Designing a minibinder against a 5-nitroimidazole antibiotic resistance protein

A phenylalanine sits in a long loop of the target, a 5-nitroimidazole antibiotic resistance protein from Eubacteriales. That loop and nearby helices and strands form the site considered here.

The target sequence is: MKMRRANKEVKNWNEIMEIIRRSETIRLGIHAQPFPYVVPVSFGYEEVDGVLFLYIHGAAEGYKHTLLKENNNVCVEADILHRYVHSEAKSGSILTADYESVIGFGVAEPVFGNEAKKGIDLICSHCGYHGFECNNAILSHIKIYKITLQSITGKKRFEDSEDIKSYIAFNNVRQEKVKKD

The 71-residue starting minibinder is: GKKYTKIGTLHNKRTGEDFELRALVDEDIEVSQKEVDALVAAVKAGEIPELTEQQKPTFLLLQFLLGFNNN

Folding the sequences together gives this model.
Amino acid sequence: MKMRRANKEVKNWNEIMEIIRRSETIRLGIHAQPFPYVVPVSFGYEEVDGVLFLYIHGAAEGYKHTLLKENNNVCVEADILHRYVHSEAKSGSILTADYESVIGFGVAEPVFGNEAKKGIDLICSHCGYHGFECNNAILSHIKIYKITLQSITGKKRFEDSEDIKSYIAFNNVRQEKVKKD
Amino acid sequence: GKKYTKIGTLHNKRTGEDFELRALVDEDIEVSQKEVDALVAAVKAGEIPELTEQQKPTFLLLQFLLGFNNN
């Protein structure tokens, strides 16, 4: 009897970068008291010599800025839920998610001047937004952080559509046995 | 003469539709510090002011940069 395959760890750099490229937002985890602070943010990114840099924005004044001054170690999460996959057994019994995700850890530092303008351009470009000129008046109201990722790992449930088909077929048989018991 | 230039694409995740965002490019499109300060105040107040055509791209950019991620 073959066991159901577990979730797949993704360590391949190109696969991790594909998850990042396809993600619209990240969840940014920032150290705070008394509870951890998690905020969804739009982002831009670039990869330079195997190091992933993310760019995020916020108002020049704000809670994110205050927290990052106290502790600029951050967690980054991104995920894509394609769908829920269920068996086609009449019982309607087993459900799993067809997902892919990354979690990374790094350091967030403010950037200024031309690097802040690059960050805004990367954020806007990732979001499909082009052709704006970001001038110093706009920058006076915006804080840009560059996150240097020190580690990043991924997970996915299924490799491809054939893997999904195999999962459905296997669980239709297993599910029928469980229901009859 | 007046010319509409593509300044971005909006993707509506709910419908899957893409919209081209276009603006007039007529001479230099510059928005002063005072104009930007006023537009920022409007964004933070949740207001939609009367916008000149020159101000529309800046207002949209500020809504994006300040509205979703300004925590």

Every structure and outcome here is computed, with nothing measured in a laboratory. Each step mutates the parent sequence, meaning the best binder so far, and only improvements are carried forward.

Step 1. Binder I29 lies in a loop, with unknown contacts because the starting design cannot be placed reliably on the target. Does the I29->K variant retain less affinity than the parent sequence? Prediction: No, it holds more, and K29 is kept. The lysine has no lasting partner on the target, so contacts do not explain the gain.

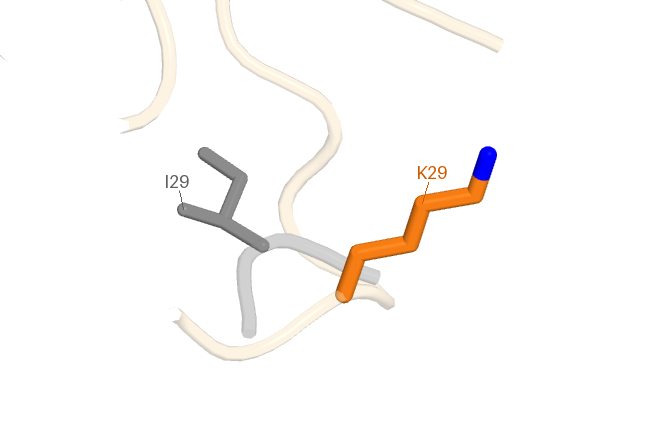
I29->K, with the old binder laid onto the new pose, the old side chain gray and the new one orange; target residues, blue in close-ups, are too distant to be drawn. Only one of the repeated predictions is pictured each time, with dashes for its possible hydrogen bonds; the discussion ignores those that don't recur across predictions.

Step 2. Binder F64, in helix 2, rests against target I123, C124, C127 and Y129, while loop residue N70 grazes target G58 and A59. Do F64->Y and N70->Q render the binder less effective at binding? Prediction: Yes, less effective. The variant has no reliable placement. A hydroxyl may be unwelcome in that largely nonpolar patch, but either mutation could be responsible.

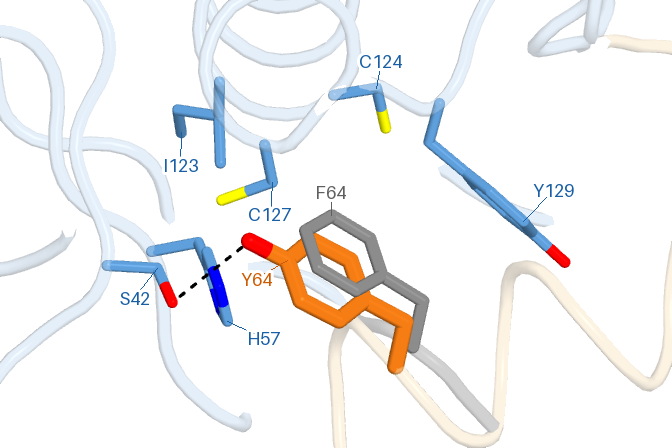
F64->Y with target S42, H57, I123, C124, C127 and Y129.

Step 3. Binder G8, in strand 1, only brushes target H130, G131 and F132. What is the impact of G8->P on binding strength? Prediction: It increases greatly, and P8 joins the parent sequence. Proline lies against target F132, probably offering nonpolar surface that glycine lacks. Elsewhere, binder L10 meets target G128, and binder R14 forms a salt bridge with target E24.

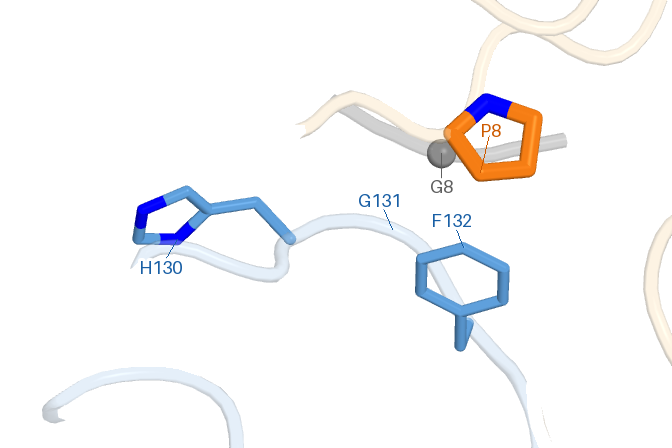
G8->P with target H130, G131 and F132.

Step 4. Binder F64 still covers target I123, C124, C127 and Y129. Does the F64->L variant hold on more tightly? Prediction: Seemingly not; its grip loosens. Of that patch, leucine reaches only C124, suggesting it is too small to replace the ring. Binder I7 and P8 gain contacts, but binder T9 and H11 lose their backbone hydrogen bonds to target H130 and G128.

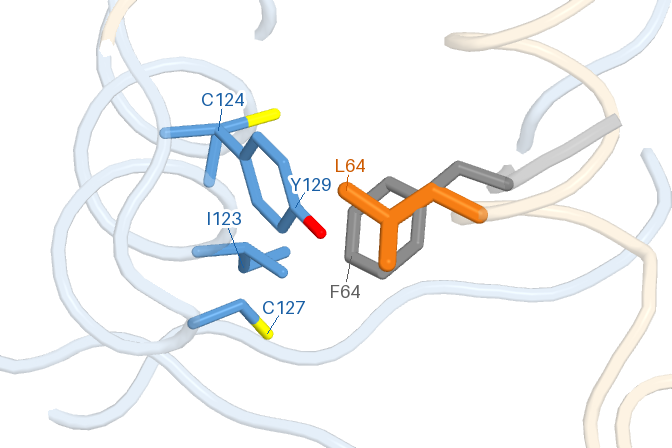
F64->L with target I123, C124, C127 and Y129.

Step 5. Binder P8 leans on target F132, and loop residue N69 has no regular partner. Does the variant with P8->V and N69->D retain less affinity? Prediction: No, it retains about the same, so the parent sequence stands. Valine also meets F132, while aspartate touches target G58 and hydrogen-bonds to the backbone of target A59. The mutations may each be neutral or may offset one another.

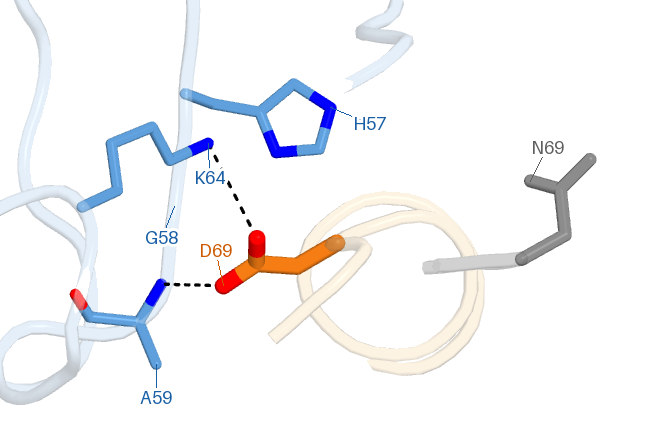
N69->D with target H57, G58, A59 and K64, the old binder overlaid on the new pose.

Step 6. In strand 1, binder P8 contacts target F132, and binder L10 contacts target G128 and Y129. Do P8->V and L10->I render the binder less effective? Prediction: No, more effective, and both are kept. V8 lies against target G131 and F132, and I10 against target Y129 and F132. Binder H11 and F64 add contacts with target G128 and S42, respectively. Beta-branched side chains favor strands and may fit around F132 better, though neither mutation is tested alone.

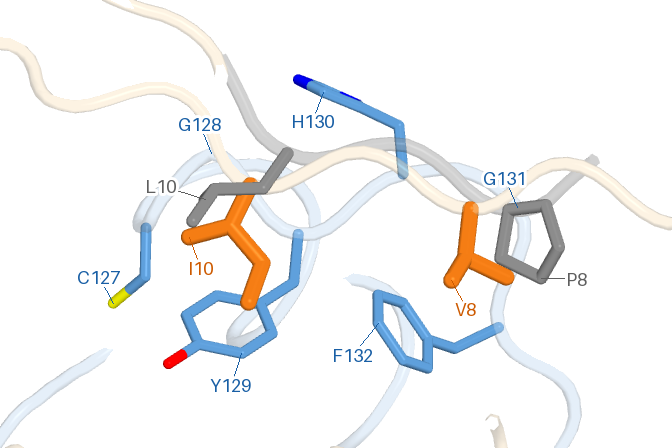
P8->V and L10->I with the target stretch from C127 to F132.

Step 7. Binder L61, in helix 2, sits against target F132 and C134. How does L61->V affect binding strength? Prediction: It decreases sharply. Valine meets target C124, Y129 and F132, while binder V8 and I10 both lose F132. The shorter side chain seems to rearrange the packing around that ring.

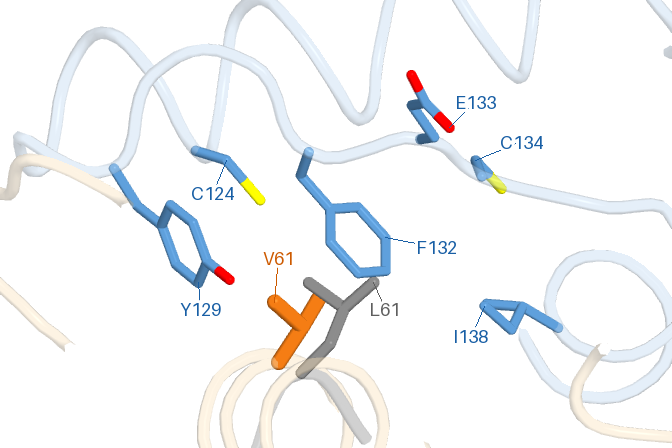
L61->V with target C124, Y129, F132, E133, C134 and I138.

Step 8. Binder V31, in a loop, hydrogen-bonds through its backbone to target N135. Does the V31->Y variant hold on more tightly? Prediction: Seemingly not; its grip loosens greatly. Tyrosine only skims target N135 and A137, so its bulk may displace the backbone from that bond. New contacts from binder K6 and P57 do not compensate.

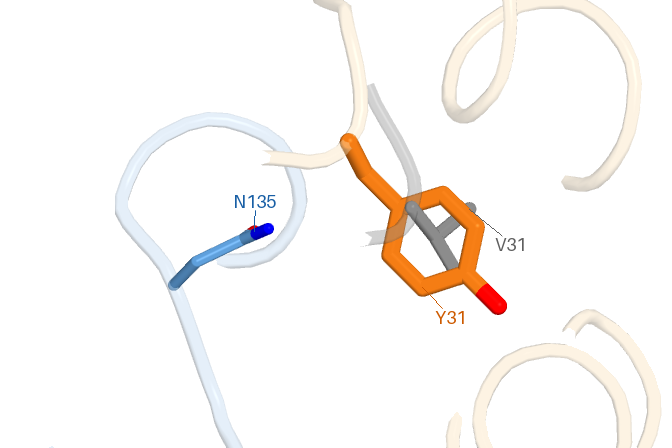
V31->Y with target N135.

Step 9. Binder K13, in a loop, lies along target E24 and hydrogen-bonds to the backbone of target H126. Does the K13->T variant retain less affinity? Prediction: Yes, far less. Threonine hardly reaches either partner and is probably too short to make the bond. Binder I10 also loses target F132.

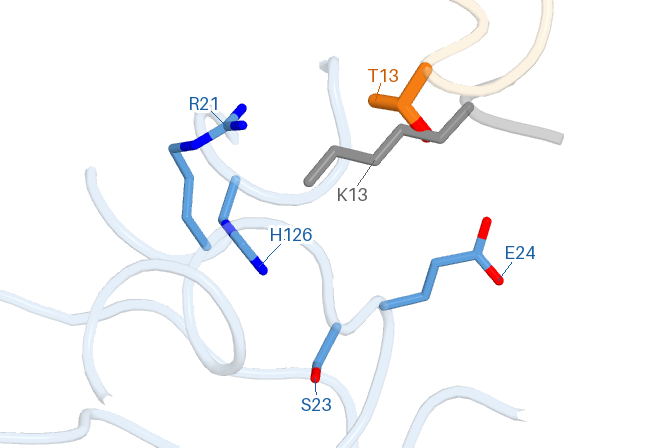
K13->T with target R21, S23, E24 and H126.

Step 10. The parent sequence still has K13 against target E24 and H126. Does K13->H render the binder less effective? Prediction: No, about equally effective, and lysine stays. Histidine keeps the bond to the H126 backbone without the E24 contact, suggesting that the bond matters more. Binder K6 loses its hydrogen bond to the backbone of target G131 at no evident cost.

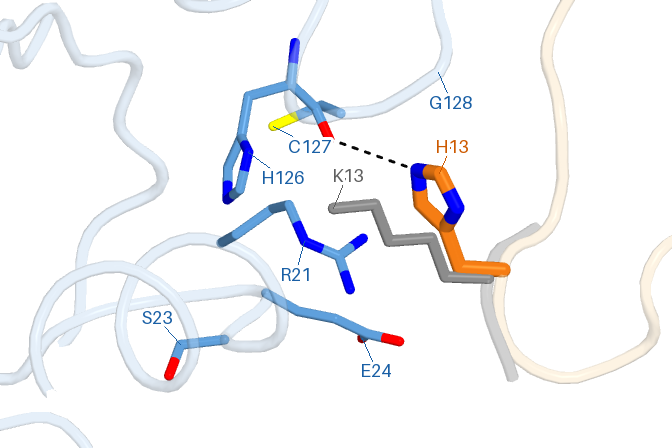
K13->H with target R21, S23, E24, H126, C127 and G128.

Step 11. Binder I7, in strand 1, makes glancing contact with target H130 and G131. What does I7->T do to binding strength? Prediction: It is essentially unaffected. Threonine touches the same residues just as lightly, so this side chain probably contributes little. Binder K6 again loses its bond to target G131.

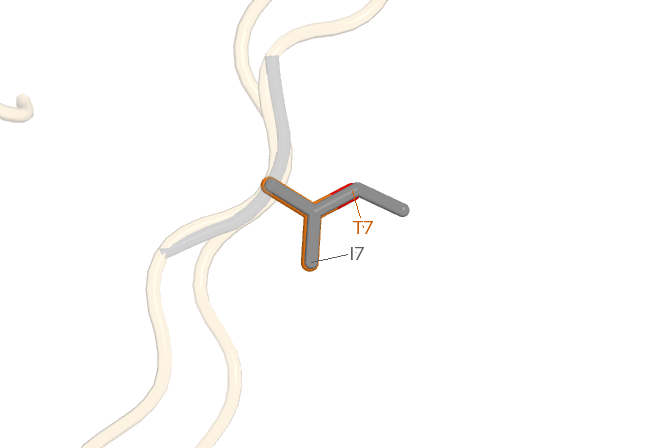
I7->T, with no target residue near enough to draw.

Step 12. Binder V8 rests on target G131 and F132, while Q33, in helix 1, contacts target A137 and hydrogen-bonds to target S140. Does the variant with V8->K and Q33->Y hold on more tightly? Prediction: Seemingly not; its grip is far looser. Lysine shifts to target Y129, and tyrosine meets target N136 and A137 without the S140 bond. Binder K6 and T9 lose hydrogen bonds, and I10 loses target F132. A disturbed strand 1 is a plausible cause, but both mutations may contribute.

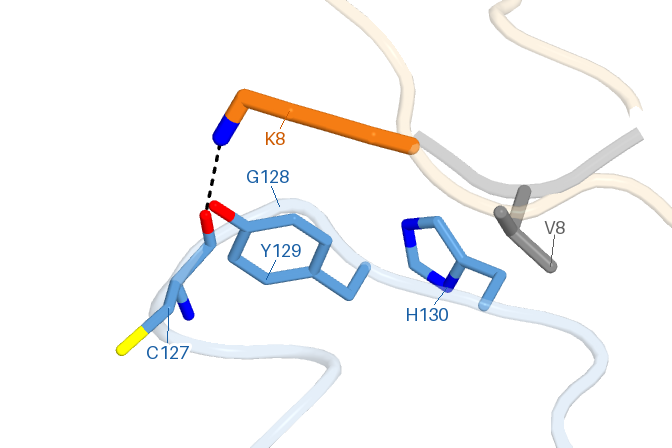
V8->K with target C127, G128, Y129 and H130, the old binder overlaid on the new pose.

Step 13. Binder N70, near the chain's end, brushes target P40, V41 and S42. Does the N70->Y variant retain less affinity? Prediction: No, it retains about the same. Tyrosine finds no stable partner, which suggests a peripheral position, although binder N69 gains a hydrogen bond to target H57.

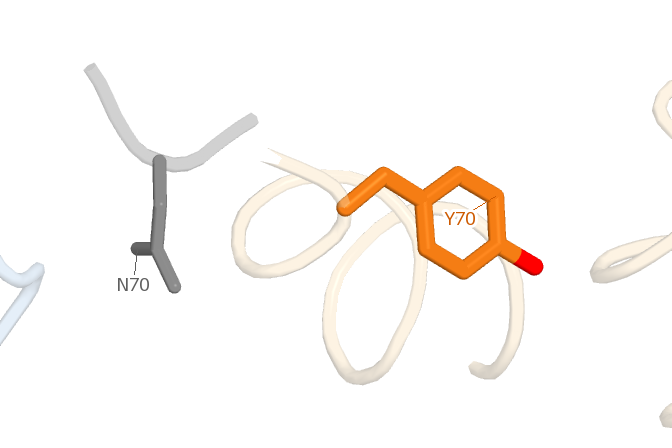
N70->Y, with the old binder overlaid on the new pose and no target residue near enough to draw.

Step 14. Binder D37, in helix 1, hydrogen-bonds to target H141, while N69 has no settled contact. Do D37->S and N69->Q render the binder less effective? Prediction: Yes, less effective. Serine keeps the bond, and glutamine skims target V39 through S42. Binder I10, L61 and F64 lose target F132, C134 and S42, respectively, so the cost may be indirect and cannot be assigned to one mutation.

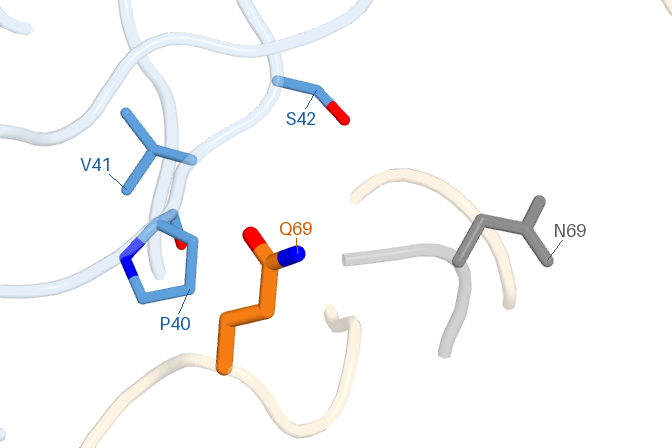
N69->Q with target P40, V41 and S42, the old binder overlaid on the new pose.

Step 15. Binder L61 presses on target F132 and C134. What is the impact of L61->E on binding strength? Prediction: It falls steeply. Glutamate contacts target F132 and I138 and hydrogen-bonds to the backbone of target E133, which probably cannot repay placing a charge among nonpolar groups. Binder I10, V31 and F64 also lose their links to target F132, N135 and S42, respectively.

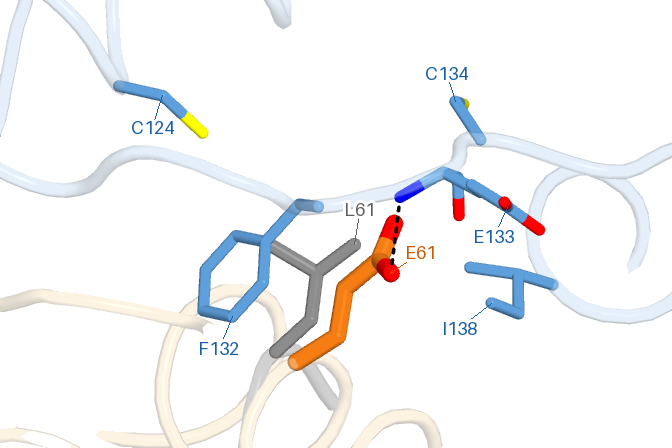
L61->E with target C124, F132, E133, C134 and I138.

Step 16. Binder V8 contacts target G131 and F132, and loop residue S32 grazes target A137. Does the variant with V8->N and S32->D hold on more tightly? Prediction: Seemingly not; its grip weakens greatly. Asparagine stays against G131 and hydrogen-bonds to its backbone but leaves F132. Aspartate still only grazes A137, and binder F64 loses target S42. Lost nonpolar contact at position 8 is a likely reason, though S32->D is not ruled out.

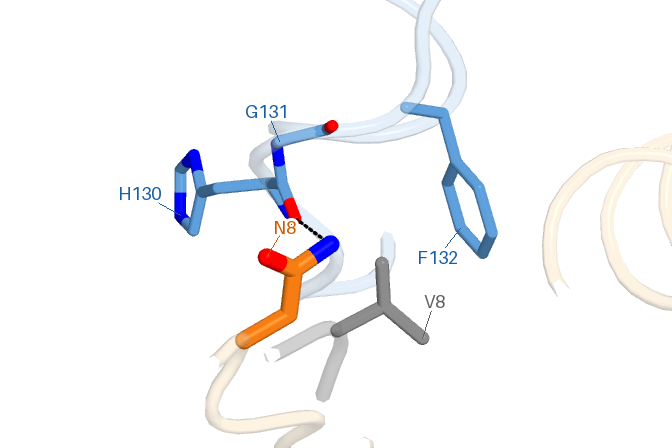
V8->N with target H130, G131 and F132.

Step 17. In helix 2, binder L60 touches target F132, and F64 spans target S42, I123, C124, C127 and Y129. Does the variant with L60->M and F64->Y retain less affinity? Prediction: Yes, much less. Methionine keeps F132, while tyrosine hydrogen-bonds to S42 and gives up C124. Binder I10 and L61 lose target F132 and C134, respectively. Together with step 2, this casts suspicion on the hydroxyl, but F64->Y is never tested alone.

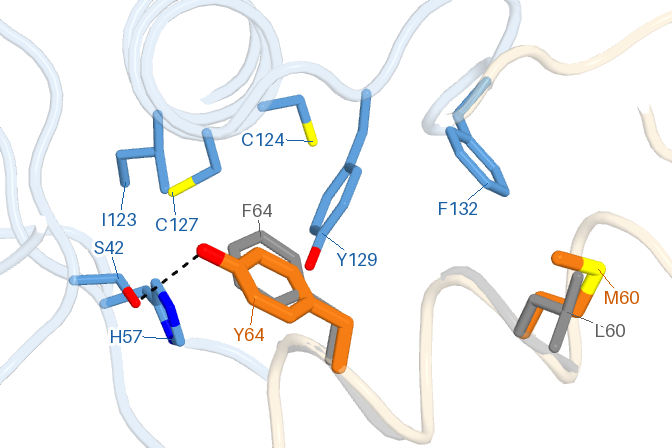
L60->M and F64->Y with target S42, H57, I123, C124, C127, Y129 and F132.

Step 18. Binder L61 lies against target F132 and C134 in the parent sequence. Does L61->N render the binder less effective? Prediction: Yes, far less effective. Asparagine keeps F132 and hydrogen-bonds to target Y129 through both side chain and backbone. As with valine, binder V8 and L60 pick up target Y129 while V8 and I10 lose target F132, suggesting that leucine's size and nonpolar character hold this cluster together.

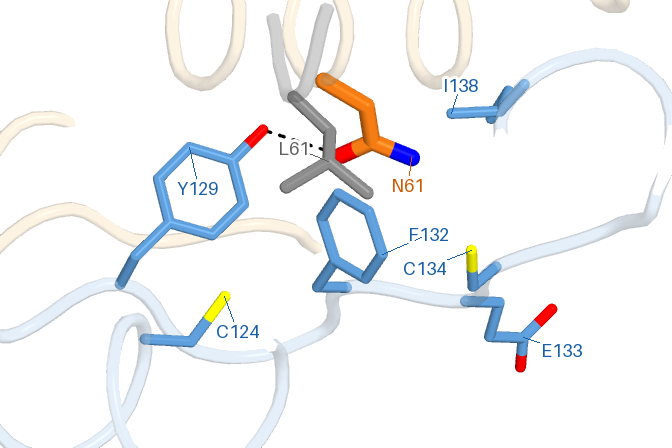
L61->N with target C124, Y129, F132, E133, C134 and I138.

The best design comes from step 6. It carries G8->V, L10->I and I29->K relative to the start, is predicted to bind far better, and has a confidently modelled interface.

Its sequence is: GKKYTKIVTIHNKRTGEDFELRALVDEDKEVSQKEVDALVAAVKAGEIPELTEQQKPTFLLLQFLLGFNNN

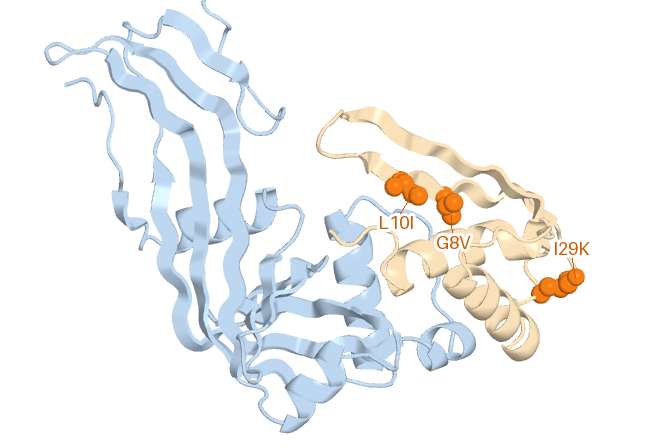
The whole final complex, with the target pale blue, the binder pale orange and side chains that differ from the start as orange spheres.

What does this target want from a binder? The predictions favor nonpolar side chains around target F132, supplied by binder V8, I10, L60 and L61. Leucine at 61 is far preferable to valine, glutamate or asparagine. They also favor phenylalanine at binder position 64, against target I123, C124, C127 and Y129.

Around that core, the favored design makes backbone hydrogen bonds from binder T9, H11 and V31 to target H130, G128 and N135, respectively. Position 13 needs a donor, such as lysine or histidine, that reaches the backbone of target H126. The salt bridge from binder R14 to target E24 and the packing of helix 2 against target I138 and I142 are modelled but not probed by mutation.

Binder positions 7 and 70 tolerate the single changes tried. The predictions argue against threonine at 13, tyrosine at 31 and leucine at 64 and, less certainly, against tyrosine at 64 or polar residues at 8. In these models, a new hydrogen bond does not make up for lost packing around target F132.